User: What surface does the binder cover on this KOW domain-containing protein from Eubacteriales?

Target: MSESKKTGSFLQRNERQFEVGDRVVTCNQTIGTVVRVDCDNNGVFIVVRLDVLPREFAYDPCDLKLI

Starting binder: PSLYEQFLRLIIRVKVAFTLIVDVDGREYRMDIDLRGVDESNAVRTADRNIEALMEMAGLSKLEALEVLMTAARKGMRRKYVRMRVFKPQANQ

Expert: It covers the target's stretch from Leu53 to Asp63, including the strand at Phe57, and the neighboring patch around Asn28. The binder's third helix lies across this surface, and its last strand pairs with the target's backbone. All structures and outcomes here come from computation, with nothing measured.

User: The starting binder is the template, the best design so far. What do Y29H and F87Y do in the first trial?

Expert: The variant scores about level, so the template stays. Binder position 29 has no steady contact either way. Tyr87 keeps the phenylalanine's packing on target Val47 and Glu56 and adds a backbone hydrogen bond to Arg55.

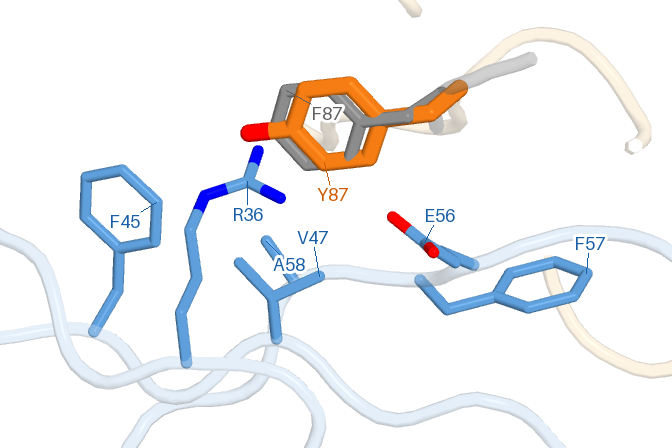
F87Y near target Val47 and Glu56, with the old side chain gray, the new one orange and target residues blue. The close-ups each come from a single predicted structure, whose polar contacts are dashed; the text goes by what most predictions agree on, which may be fewer bonds.

User: What about L3S with E64Y?

Expert: They score far below the template, with no reliable pose. Binder Leu3 only grazes the target, but Glu64 packs against target Leu53, Arg55 and Phe57 and forms a salt bridge with Arg55. Tyrosine lacks that charge, a plausible cause.

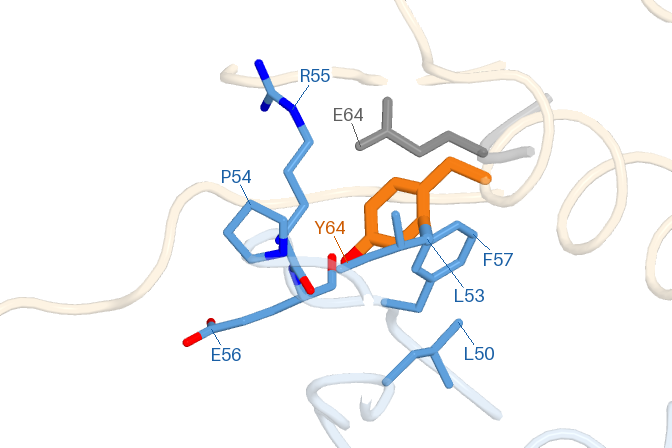
E64Y amid target Leu53, Arg55 and Phe57.

User: And D25N with E64K?

Expert: This pair is expected to reduce affinity sharply, and no convincing complex emerges. Both mutations remove a negative charge near target Arg55, and the binder's new Lys64 would probably repel it.

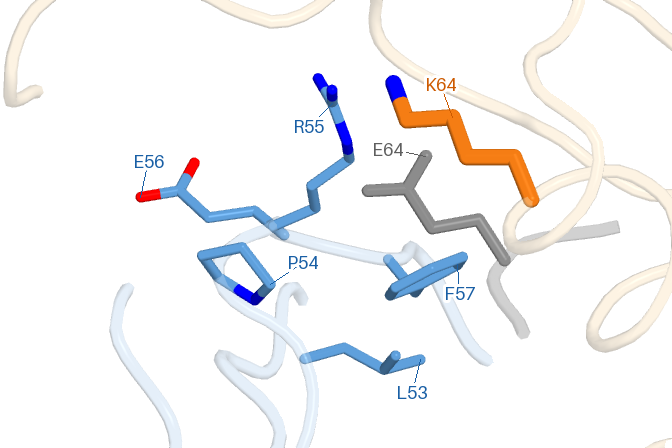
E64K beside target Arg55 and Phe57.

User: How does R74K fare with F87Y?

Expert: It scores above the template and replaces it. Binder Lys74 keeps the hydrogen bond to target Asn28 and trades packing on Cys27 for a bond to its backbone. Tyr87 again bonds to target Arg55. F87Y brings no gain alongside Y29H, so the lysine may matter, but neither mutation is tested alone.

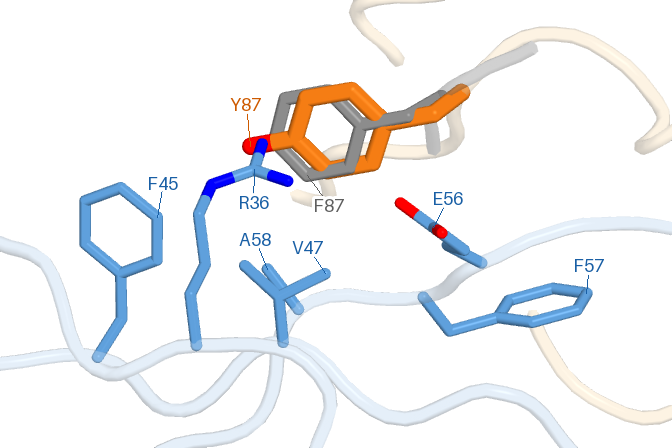
F87Y with target Val47, Glu56 and Phe57.

User: What happens with L63E, K74R and K88R?

Expert: The result is inferior by the score. Binder Glu63 gives up most of leucine's contact with target Leu53, Arg74 goes back to packing on Cys27, and Arg88 only brushes Arg55. Binder Tyr87 also loses its bond to Arg55.

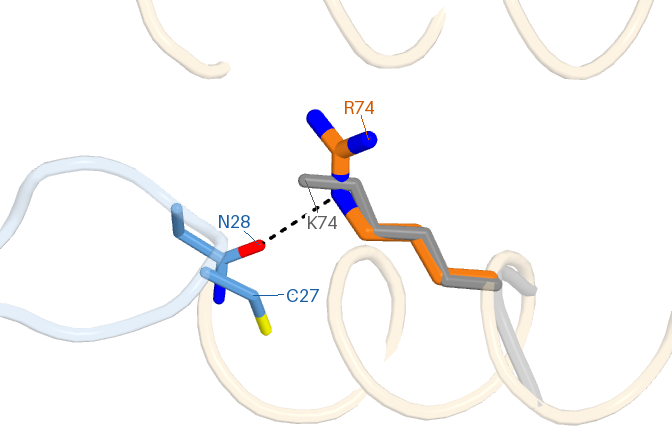
K74R next to target Cys27 and Asn28.

User: And just K74R and K88R?

Expert: These also score below the template, so the drop does not require L63E. Binder Arg74 keeps both of lysine's hydrogen bonds, and position 88 is peripheral, so the contacts offer little explanation.

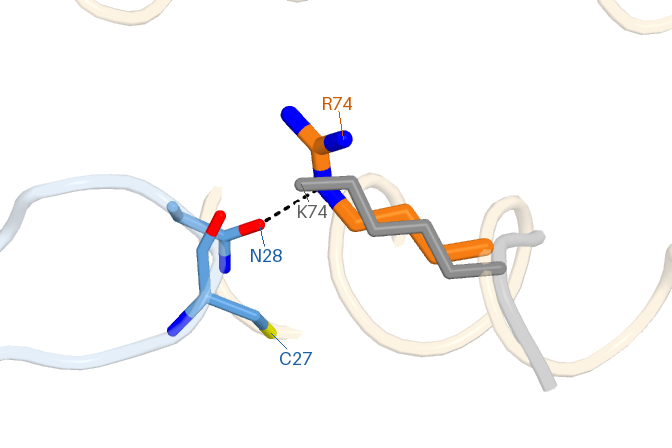
K74R facing target Cys27 and Asn28.

User: What does the trial of L63I and T71D show?

Expert: Predicted affinity falls steeply, and the pose is uncertain. In the template, binder Leu63 rests on target Leu53 and Thr71 hydrogen-bonds to Asn28. Aspartate may be costly to bury there, and both replacements suit a helix rather poorly.

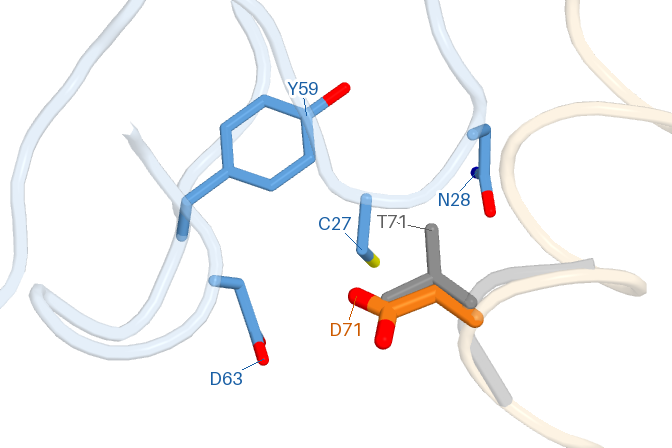
T71D among target Cys27, Asn28, Tyr59 and Asp63.

User: How about V24W, E67Q and P89W?

Expert: They score far lower, without a dependable pose. Binder Glu67 normally hydrogen-bonds to target Asn28, Thr30 and Tyr59, and glutamine swaps one accepting oxygen for a donor group. That could break the network, though the bulky tryptophans replacing residues near target Arg55 could also interfere.

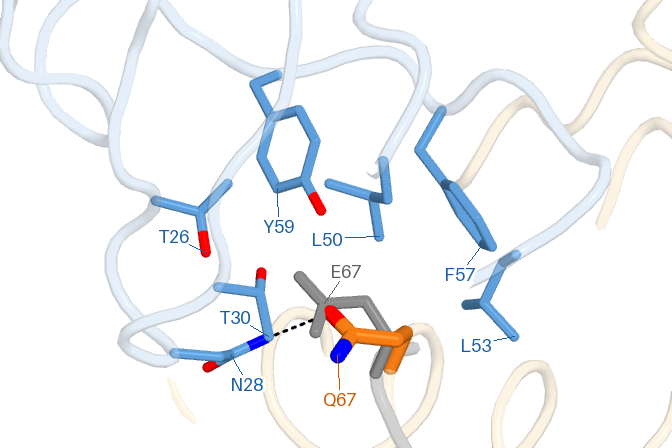
E67Q with target Asn28, Thr30, Phe57 and Tyr59.

User: What do E64D and R83K do?

Expert: They are expected to reduce affinity. Binder Asp64 keeps the salt bridge with target Arg55 but no longer reaches Leu53, while position 83 loses a faint touch on Asn42. This suggests that length matters at 64 as well as charge.

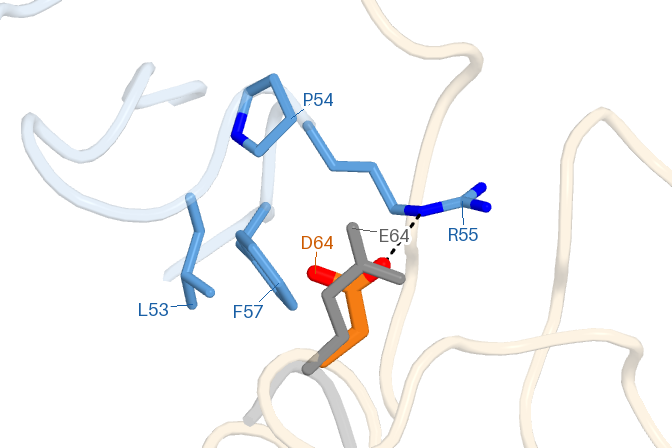
E64D near target Leu53, Arg55 and Phe57.

User: And M70G, K74R and R79Y?

Expert: This combination is superior by the score and becomes the template. Binder Gly70 sheds most of methionine's contact with target Asn28, Arg74 still bonds to Asn28, and Tyr79 has no steady contact. Elsewhere, binder Leu3 gains packing on target Thr30, Gln6 bonds to the Asn28 backbone, and Thr71 packs on Cys27. Removing methionine may let the binder settle closer, but no mutation is isolated.

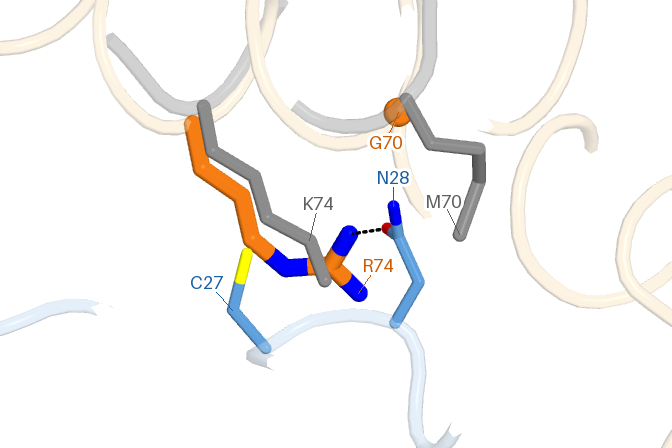
K74R and M70G beside target Cys27 and Asn28.

User: What comes of E64I with R74E?

Expert: The pair is far inferior by the score, and its placement is unreliable. Binder Ile64 cannot form a salt bridge with target Arg55, and Glu74 cannot donate hydrogen bonds as arginine does near Asn28. Either could be responsible.

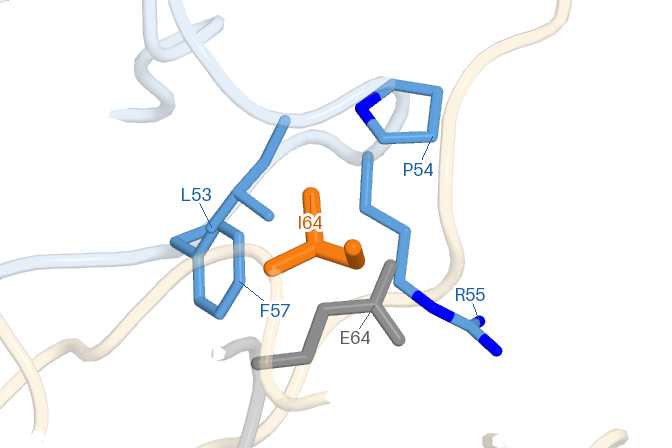
E64I, overlaid on the template's pose, with target Leu53, Arg55 and Phe57.

User: How do E64Q, P89V and Q93E compare?

Expert: They score far below the template. Binder Gln64 still packs on target Arg55 and Phe57 but loses the salt bridge and Leu53. Val89 shifts from target Pro54 and Arg55 to Glu56, and Glu93 loses a marginal touch on Arg49. Binder Gln6 and Glu67 also loosen their hold on Asn28. The missing charge at 64 again seems a likely contributor.

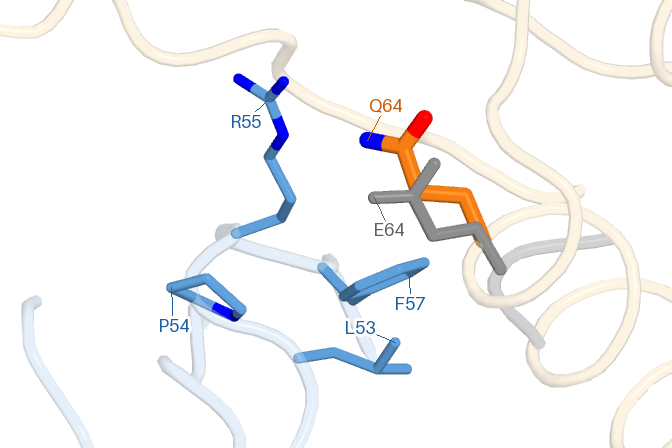
E64Q alongside target Leu53, Arg55 and Phe57.

User: What about R74T and V86Y?

Expert: A large reduction in affinity is expected. Binder Tyr86 keeps valine's packing on target Arg55 and Phe57 and adds a hydrogen bond to Arg55, but binder Leu60 loses contact with that arginine. Thr74 no longer bonds to target Asn28, perhaps because it is too short.

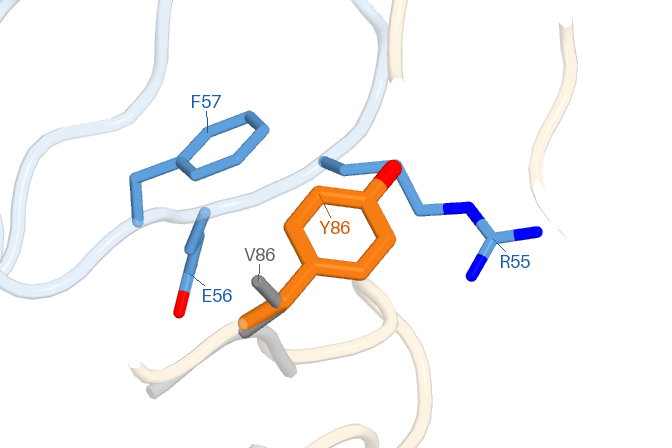
V86Y by target Arg55, Glu56 and Phe57.

User: And L60R with R85K?

Expert: The variant scores far lower and has no trustworthy pose. L60R puts a positive charge where leucine packs on target Arg55. Binder Arg85 pairs with target Asp40 and lies against Phe45, and lysine keeps the charge but lacks the flat guanidinium group. Either change might unsettle the complex.

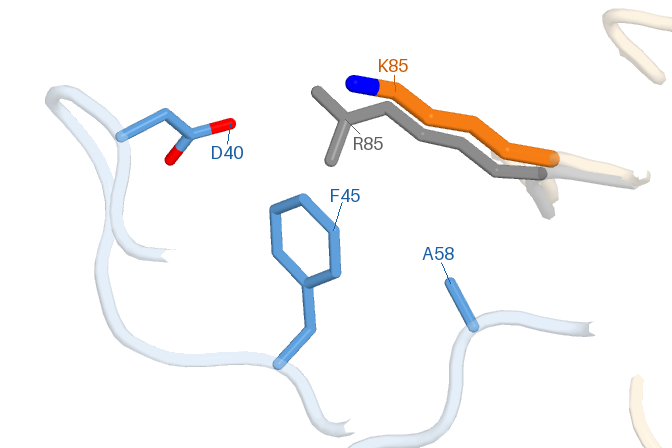
R85K near target Asp40, Phe45 and Ala58.

User: What is the outcome for D32S and L63E?

Expert: They are expected to enhance affinity, and both enter the template. Binder position 32 has no steady contact before or after, and Glu63 largely lets go of target Leu53. Meanwhile binder Gln90 gains packing on target Arg49 and a hydrogen bond to Glu56, as Pro89 leaves Pro54. The benefit may be indirect, since the mutated residues' own contacts do not explain it.

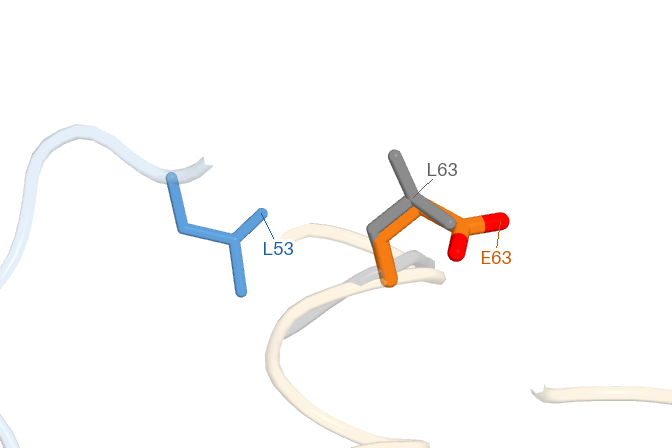
L63E next to target Leu53.

User: How does V24Y do with R74N?

Expert: It is much inferior by the score. Binder Tyr24, like valine, only skims target Arg55, but Gly59 and Leu60 lose their contacts with that residue. Asn74 packs on target Cys27 yet misses the bond to Asn28, as threonine does, which again suggests a need for reach.

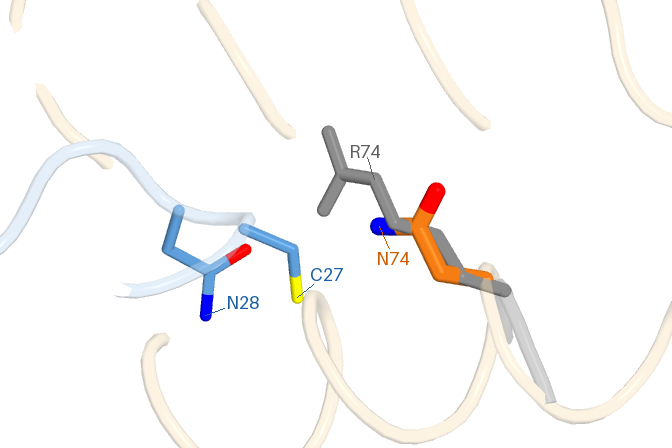
R74N beside target Cys27 and Asn28.

User: And E67D, V68E and R78F?

Expert: Together they score far below the template, leaving the pose unresolved. Binder Asp67 may be too short for glutamate's bonds to target Thr26, Asn28, Thr30 and Tyr59. Glu68 puts a charge where valine packs on target Phe57, while Phe78 replaces an arginine at the fringe of the interface.

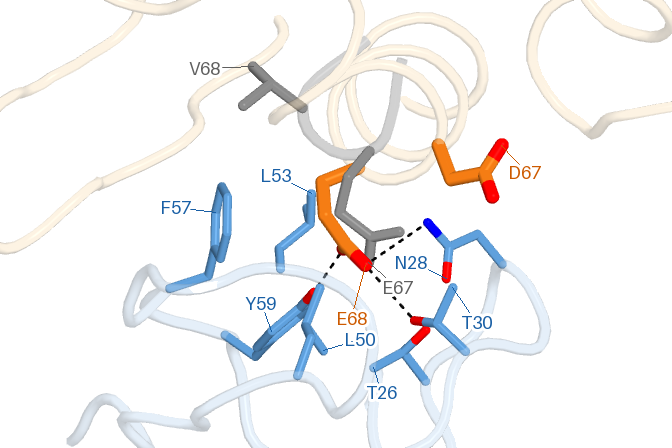
E67D and V68E with target Asn28, Thr30, Phe57 and Tyr59.

User: Which design is best overall, and what does this target want?

Expert: The best carries D32S, L63E, M70G, R79Y and F87Y, with position 74 back at arginine. It scores far above the start, and its predicted interface is confident.

Final binder: PSLYEQFLRLIIRVKVAFTLIVDVDGREYRMSIDLRGVDESNAVRTADRNIEALMEMAGLSKEEALEVLGTAARKGMRYKYVRMRVYKPQANQ

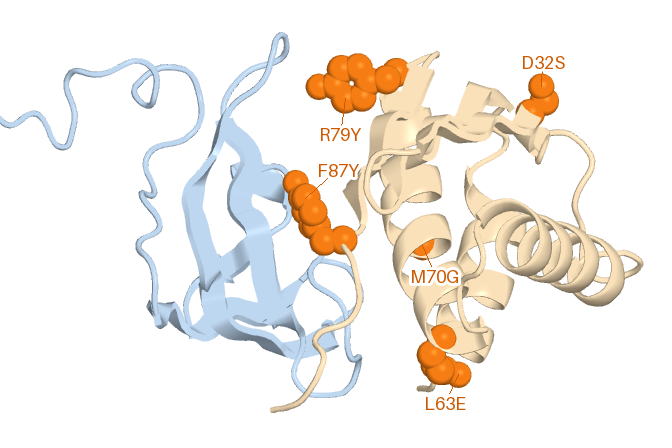
The final complex, with the target pale blue, the binder pale orange and side chains that differ from the start as orange spheres.

The predictions favor two glutamates on the binder's third helix: Glu64 to pair with target Arg55 while reaching Leu53, and Glu67 to hydrogen-bond around Asn28. That target patch also suits Thr71, a long donor such as arginine or lysine at 74, and possibly a small residue at 70. Nonpolar Leu60, Val68 and Val86 cover target Arg55 and Phe57, while Lys75 and Arg85 meet the target's aspartates. Backbone bonds from binder positions 85 and 87 hold the strand pairing, with an aromatic ring at 87 on target Val47.

Since the mutations come in groups, the cautions are inferences. The predictions argue against shortening or neutralizing either glutamate, placing positive charge beside target Arg55, putting acids at binder positions 68 or 71, and using a short or acidic side chain at 74.